The starting design was an antibody Fv modelled against an ANTAR domain-containing protein from Mycobacteriaceae, with both VH and VL resting on the target's helices and neighbouring loops. All structures and binding effects described here were computed, and none was measured in an experiment.

Target sequence: MHAQATRTELDTAVGVLMGRRHCSAATAFAEIAEAARQTGIGATALSRALISLASGVSGRFDHRDEVESRWGEVLGLAKRAGGPDPSSDVSSAASR

Starting design: VH: EVKLVESEGGLVQPGSSMKFSCTASGFTFSDYLMAWVRQVPGKGLEWVANISRDGSIIDYLDSLKSRFIISRDNAKNILYLQMSSLKSEDTATYYCARIGPYGALDYWGQGTTLTVSS VL: DIVMTQSQKFMSTSVGDRVSVTCKASQNIHSFLAWYQQKPGQSPKALIYSASTRYSGVPDRFTGSGSGTDFTLTINNVQSEDLAYFCQQSLDSTATFGGGTKLEIK

A model of the two together, with the target as the first chain:
Amino acid sequence: MHAQATRTELDTAVGVLMGRRHCSAATAFAEIAEAARQTGIGATALSRALISLASGVSGRFDHRDEVESRWGEVLGLAKRAGGPDPSSDVSSAASR
Amino acid sequence: EVKLVESEGGLVQPGSSMKFSCTASGFTFSDYLMAWVRQVPGKGLEWVANISRDGSIIDYLDSLKSRFIISRDNAKNILYLQMSSLKSEDTATYYCARIGPYGALDYWGQGTTLTVSS
Amino acid sequence: DIVMTQSQKFMSTSVGDRVSVTCKASQNIHSFLAWYQQKPGQSPKALIYSASTRYSGVPDRFTGSGSGTDFTLTINNVQSEDLAYFCQQSLDSTATFGGGTKLEIK
């Protein structure tokens, strides 16, 4: 069960990116793998989060901030508030 | 220069609790996911738990999640493992480890030994 | 869980030899595999991540290869301190390790 779900989730996430970026499966996979390289977050965990984001899950799910930062724009989603608008004056602490 | 140092281990009775700490230095601790891994005699290496950079996302080995709690204090650069209801099968050397690229463990502490014996 | 199998627990070799340590995954893990070295009384040391990428400071006598389910760590010019090697899949959030391969240096 776990092994099948893990493979399916990665394949599904690759398909999501292929459809949105109009790129090859190899290119979409490389993008997910690069995120795993940069973050240390497992590729299956990133894939699960990307699928949740693409499916319109409105609640909390693991790694939401990470995948929204990376793929929110390509999915056509509005930028989520993680803090004040970066263009705000005198808000250096809030720009993070 | 990256350094991970686990607290002293011990010999405890079944049913006891134990808490390990791991003090990190030589890197920006809050930038890294961290893990506990144990080396069980006869079974080799076993992933125990991992924790996200801010501590909000935690994974456990399923068999341990009712008894083990991973946590971190980014202000003090310390990773913790709280273990309760200890069993003889929890006897192992416990390693603090840093999660690097692709989820691999790029730095390991020296290890600390827990023995659970009646 | 993804089961990682190192079918040879022990391998006899001599200083200067070339040896290949194998690791098999129970399912496709793409290139999400790491190799570690462990010497007696020491903690594991990372050698390779992503199947074939050496960590900084790891000698090029260590070479990782493979993808999918079959992986190999090739050690050229075996040295007397080369002792135990194990693989780890890093595809899942809770990783699994191979049982290890110990070199017996003759």

Residues are numbered sequentially along each chain, and the antibody's are marked VH or VL. In CDR-H3, VH Ile99 lay against the target's Gly40 and VH Pro101 against Arg37, while VH Tyr102 covered Ala33, Ala36 and Arg37. VH Leu33 touched Ile41, VH Ile57 met Asp62 and His63, and VH Arg53 formed a salt bridge with Glu66.

VL His30 and VL Phe32 shared the target's Phe29. In CDR-L3, VL Leu91 and VL Asp92 both reached the target's Thr6, and the leucine's backbone hydrogen-bonded to Thr44.

## Candidate 1: VH L33Q

VH L33Q, in CDR-H1, gave a large predicted gain. Leucine had made a hydrophobic contact with the target's Ile41, whereas glutamine hydrogen-bonded to the backbone of Thr39 and Gly40. Backbone groups at the end of a helix often lack partners, which may explain why an amide suited this setting. This became the best design so far.

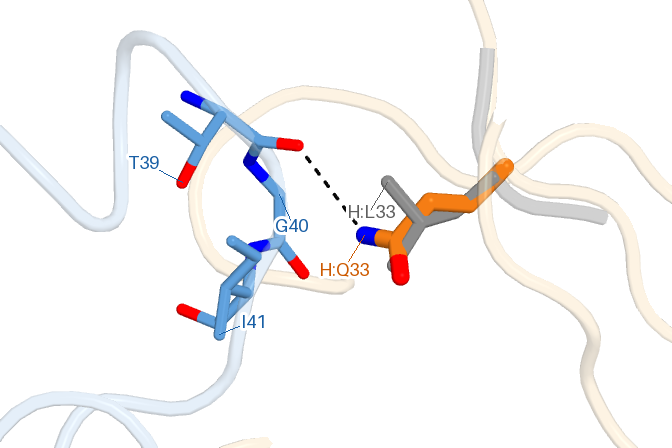
VH L33Q beside the target's Thr39, Gly40 and Ile41, with the old side chain in gray, the new one in orange and target residues in blue. These views use one predicted model apiece and draw its polar contacts as dashes; the text counts only contacts that most of the models share.

## Candidate 2: VL D92V

With VL D92V in CDR-L3, predicted affinity was far lower. In the best design so far, the aspartate hydrogen-bonded to the target's Thr44, which a valine side chain cannot do. Losing that bond was a plausible cause, although the variant could not be placed reliably on the target. Aspartate stayed.

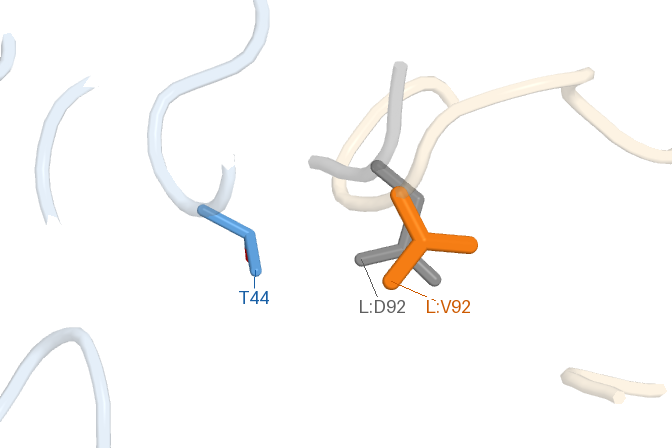
VL D92V near the target's Thr44, with the variant laid onto the earlier design's pose.

## Candidate 3: VH G100N

The CDR-H3 edit VH G100N was predicted to impair binding severely and was dropped. Glycine had only grazed the target's Gly40, and the asparagine variant had no dependable bound structure. Glycine fits tight spaces and allows unusual backbone angles, so the loop may have needed its small size or flexibility.

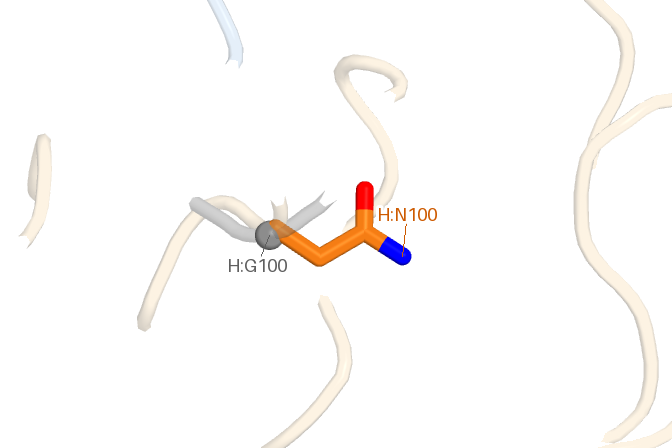
VH G100N laid onto the earlier design's pose, with no target residue close enough to draw.

## Candidate 4: VH Y32H/I57V

VH Y32H/I57V made a better predicted binder. At VH position 32 in CDR-H1, neither tyrosine nor histidine kept a steady contact with the target. In CDR-H2, valine preserved isoleucine's contacts with the target's Asp62 and His63 despite being one carbon smaller. VH Asp59 also came close to Asp62, a normally unfavorable pairing of like charges.

These contacts did not explain the gain, and neither edit could be credited alone. Both were carried forward.

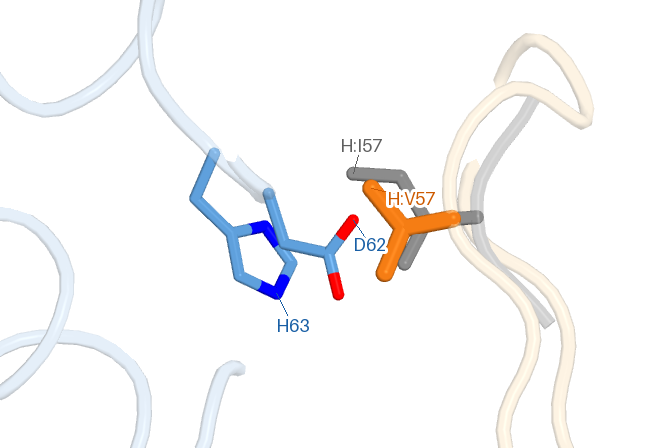
VH I57V beside the target's Asp62 and His63.

## Candidate 5: VH R53K / VL S93T

Combining VH R53K with VL S93T left predicted affinity about the same. Lysine kept the positive charge in CDR-H2 but lost arginine's salt bridge to the target's Glu66. In CDR-L3, threonine, with its extra methyl group, settled against Ala45, which serine had only brushed. The effects may have cancelled, or both may have been small. Neither edit was kept.

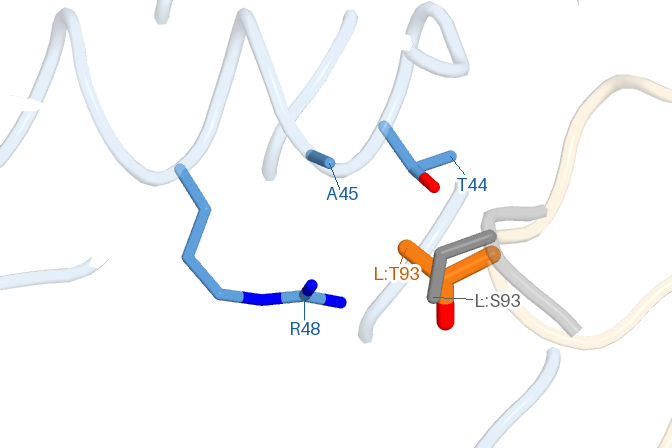
VL S93T with the target's Thr44, Ala45 and Arg48.

## Candidate 6: VL H30W/D92K

VL H30W/D92K brought a large predicted loss. The CDR-L1 histidine had rested against the target's Leu10 and Phe29, and the aspartate had bonded to Thr44. How the variant sat was uncertain. Tryptophan added bulk, while lysine reversed a charge and lengthened the side chain, so either could have disturbed the fit. The pair was discarded.

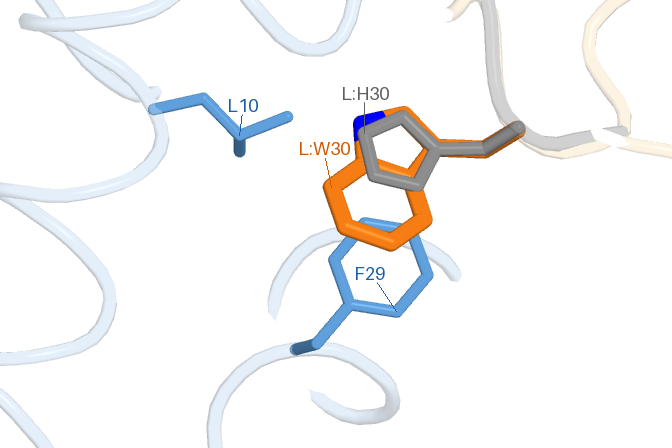
VL H30W near the target's Leu10 and Phe29, with the variant overlaid on the earlier design's pose.

## Candidate 7: VL S90N

VL S90N was predicted to be tolerated, with no real change either way. This CDR-L3 serine had skimmed the target's Gly42, and asparagine made similarly faint contact with Gly42 and Ala43. The hydrogen bond from VL Asp92 to Thr44 disappeared, suggesting that this bond alone did not account for the aspartate's value. Serine was retained.

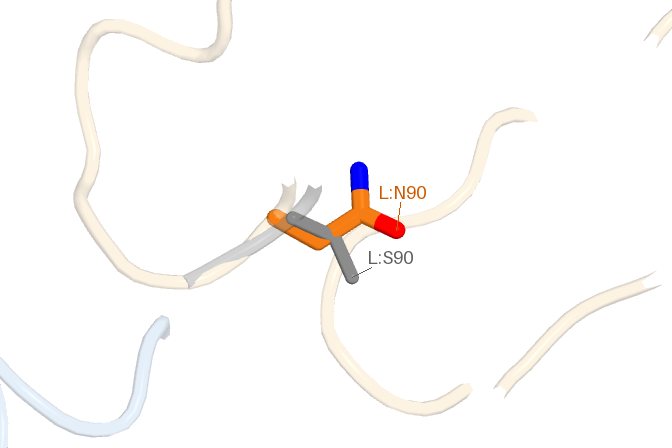
VL S90N, with no target residue near enough to be shown.

## Candidate 8: VH Q33H

VH Q33H produced a far poorer predicted binder. Glutamine had bonded to the backbone of the target's Thr39 and Gly40, but the histidine variant found no convincing placement. Histidine can also form hydrogen bonds, so the difficulty may have been fitting a rigid ring against this turn. The best design so far kept glutamine.

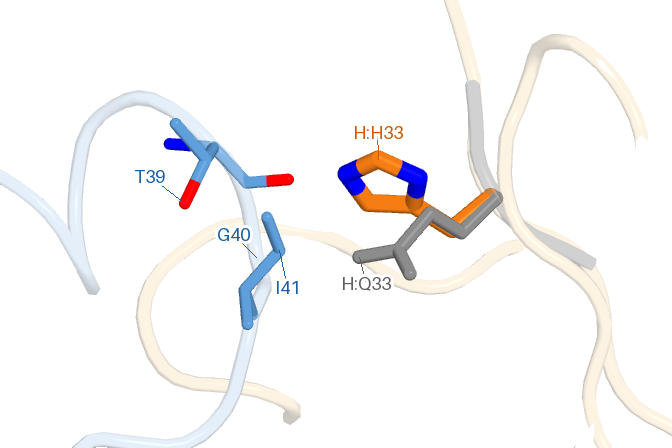
VH Q33H near the target's Thr39, Gly40 and Ile41, superimposed on the earlier design's pose.

## Candidate 9: VL L91P

VL L91P, in CDR-L3, was predicted to be highly damaging and was set aside. Leucine's backbone had hydrogen-bonded to the target's Ala43 and Thr44. Proline lacks a backbone amide hydrogen and restricts the chain's shape, either of which could have upset that pairing. The variant's position was too uncertain to confirm this.

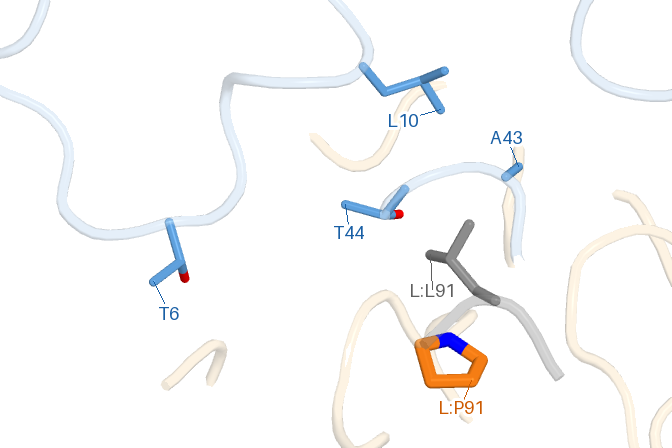
VL L91P with the target's Thr6, Leu10, Ala43 and Thr44.

## Candidate 10: VH Q33L

VH Q33L, a return to the starting residue, was predicted to improve binding. Leucine gave up glutamine's bonds to the target's Thr39 and Gly40 and regained the hydrophobic contact with Ile41. Elsewhere, VL Gln27 left Ala3, VL Phe32 left Ala33, and VL Leu91 lost its backbone bond to Ala43.

This reversed the preference seen in the first candidate, and the contacts did not show why. The only sequence difference between the two comparisons was VH Y32H/I57V, so those edits, one directly adjacent, may have changed which residue fitted best. Leucine was carried forward with them.

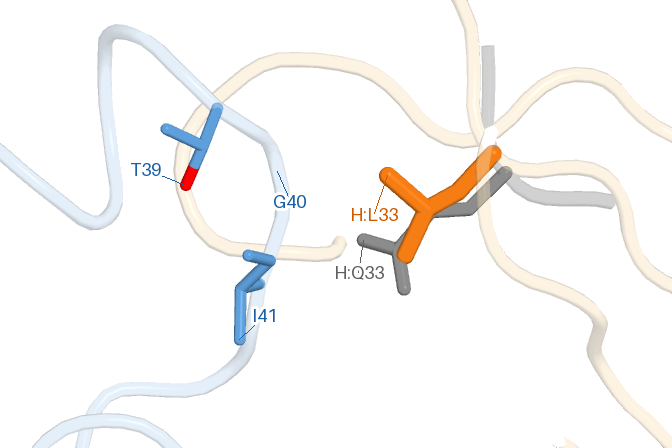
VH Q33L beside the target's Thr39, Gly40 and Ile41.

## Candidate 11: VL H30Y/D92V

For VL H30Y/D92V, predicted affinity was much lower. Tyrosine maintained histidine's contacts with the target's Leu10 and Phe29 and added a hydrogen bond to Asp11. Valine lost aspartate's bond to Thr44 and hardly reached that residue. The earlier loss with VL D92V alone made valine the likelier cause, though this pair could not settle the matter. Neither edit was adopted.

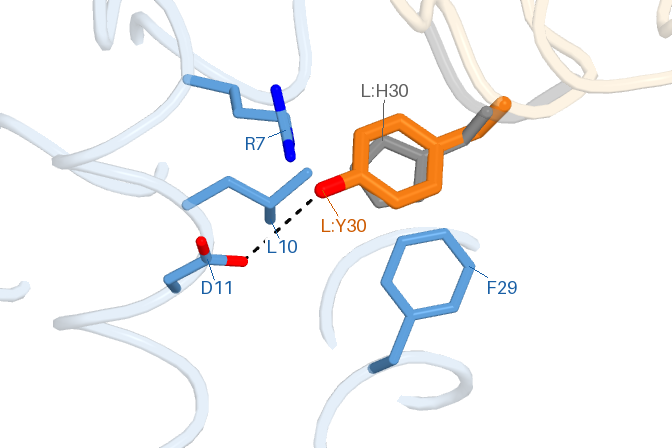
VL H30Y among the target's Arg7, Leu10, Asp11 and Phe29.

## Candidate 12: VL T94F

The CDR-L3 edit VL T94F led to a large predicted loss. Neither residue touched the target consistently, and VL Gln27 and VL Phe32 even recovered their contacts with Ala3 and Ala33, so the interface offered no explanation. A bulky ring may have disturbed the loop itself. Threonine remained.

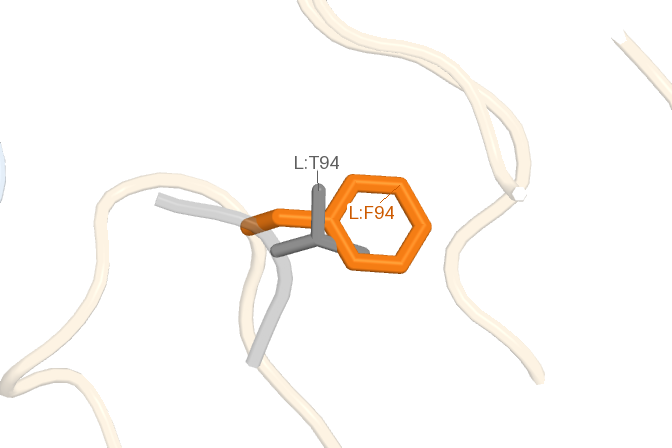
VL T94F, with no target residue within drawing distance.

## Candidate 13: VL H30Y

On its own, VL H30Y was predicted to be roughly neutral and was not kept. Tyrosine again lay against the target's Leu10 and Phe29, as histidine had, and bonded to Asp11. An added hydrogen bond can be worth little when its partners must give up water to form it. This result pointed to VL D92V as the source of the loss when the two were combined.

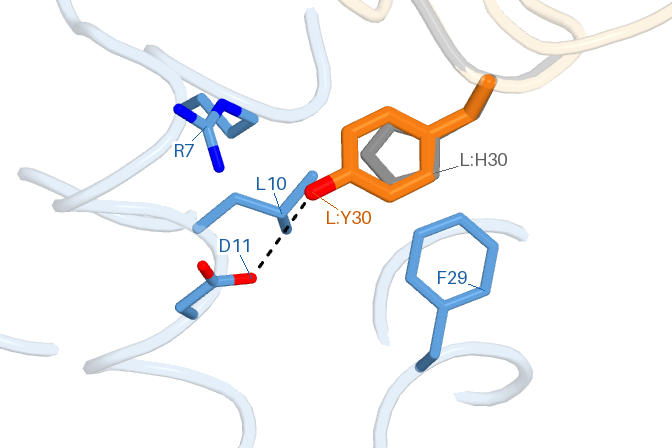
VL H30Y with the target's Arg7, Leu10, Asp11 and Phe29.

## Candidate 14: VL L91N

VL L91N was predicted to impair binding sharply. Leucine had held the target's Thr44 through its backbone, and no reliable arrangement emerged for asparagine. Unlike proline, asparagine has an ordinary backbone, which suggested that the leucine side chain mattered too, perhaps by supporting the loop with its hydrophobic bulk. Leucine stayed.

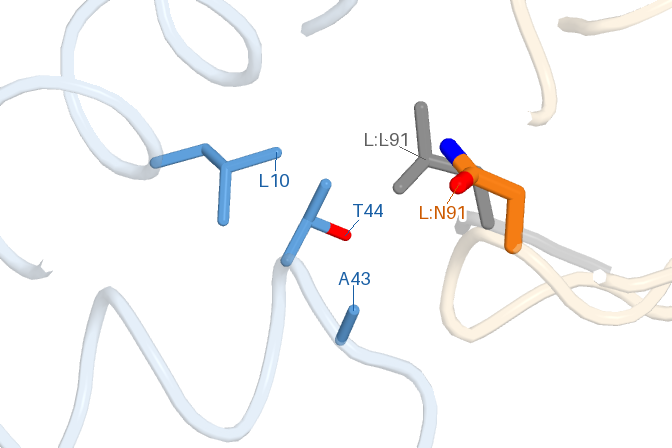
VL L91N near the target's Leu10, Ala43 and Thr44.

## Candidate 15: VH L33I / VL L91D

Together, VH L33I and VL L91D made a much poorer predicted binder. Isoleucine retained leucine's contact with the target's Ile41 and also reached Gly40. Aspartate kept a backbone pairing with Thr44, extended it to Ala43 and hydrogen-bonded to Thr44 through its side chain.

Those contacts did not account for the loss. Removing VL Leu91 was suspect given the other substitutions there, but the edits were not separated, and both were dropped.

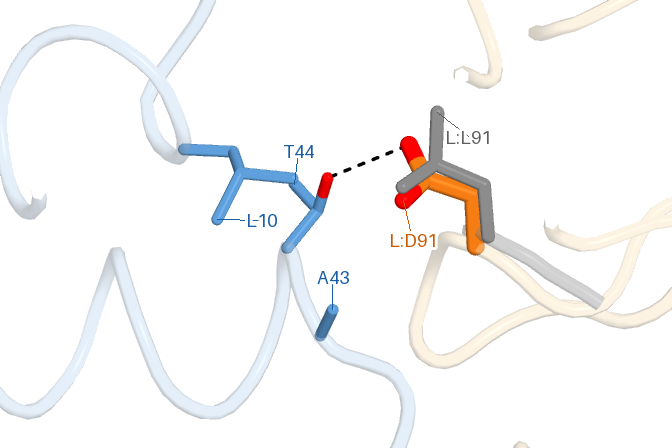
VL L91D beside the target's Leu10, Ala43 and Thr44.

## Candidate 16: VL S93D

With VL S93D, predicted binding was essentially unchanged. Serine's glancing contact with the target's Ala45 gave way to a hydrogen bond with the Gly42 backbone. VL Phe32 regained Ala33, while VL Leu91 gained a backbone bond to Ala43 and lost part of its bonding to Thr44. The contacts seemed to have been rearranged without net benefit, and the edit was not kept.

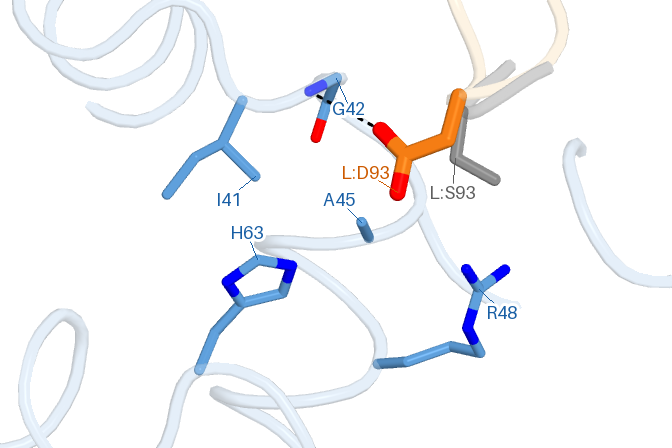
VL S93D near the target's Ile41, Gly42, Ala45, Arg48 and His63, with the old binder laid onto the new pose.

## The best design and what the target wants

The best design overall was candidate 10, a far better predicted binder than the start, with a confidently modelled interface. It differed from the start only by VH Y32H/I57V.

Final design: VH: EVKLVESEGGLVQPGSSMKFSCTASGFTFSDHLMAWVRQVPGKGLEWVANISRDGSVIDYLDSLKSRFIISRDNAKNILYLQMSSLKSEDTATYYCARIGPYGALDYWGQGTTLTVSS VL: DIVMTQSQKFMSTSVGDRVSVTCKASQNIHSFLAWYQQKPGQSPKALIYSASTRYSGVPDRFTGSGSGTDFTLTINNVQSEDLAYFCQQSLDSTATFGGGTKLEIK

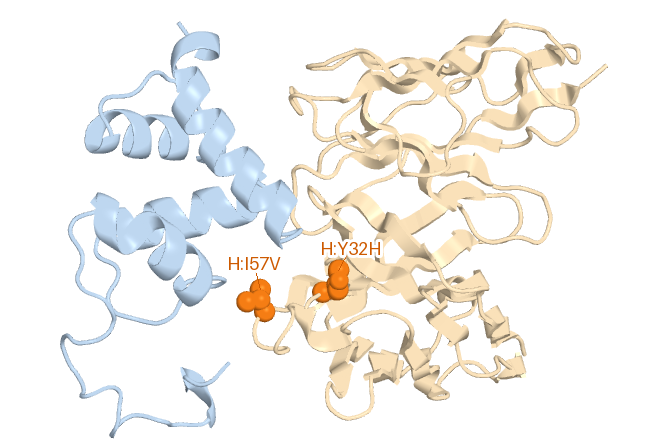
The whole final complex, with the target in pale blue, the binder in pale orange and the side chains changed by VH Y32H/I57V as orange spheres.

The predictions favored a binder that surrounded the target's stretch from Phe29 to Thr44. On the VH side, Ile99, Pro101 and Tyr102 supplied hydrophobic and aromatic surface, with a backbone bond from the tyrosine to the target's Ala36, although none of these was varied. At VH position 33, the predictions favored leucine against the target's Ile41 when VH His32 and VH Val57 were present, and glutamine in the starting background. The compact VH Val57 covered Asp62 and His63, while nearby VH Arg53 paired with Glu66 and VH Asp54 touched Arg96.

On the VL side, the predictions favored keeping the hydrophobic Leu91 and the short, acidic Asp92, which together held the target's Thr44. The patch formed by the target's Leu10 and Phe29 accepted a histidine or tyrosine ring at VL position 30, with VL Phe32 alongside. VL positions 90 and 93 tolerated the small polar replacements tried.

The changes to avoid, according to the predictions, were proline or polar residues at VL position 91, valine at VL 92, phenylalanine at VL 94, histidine at VH 33 and asparagine in place of VH Gly100. Extra hydrogen bonds were an unreliable guide to predicted affinity, and residues with little or no target contact could still matter greatly, probably through the shape of the loops.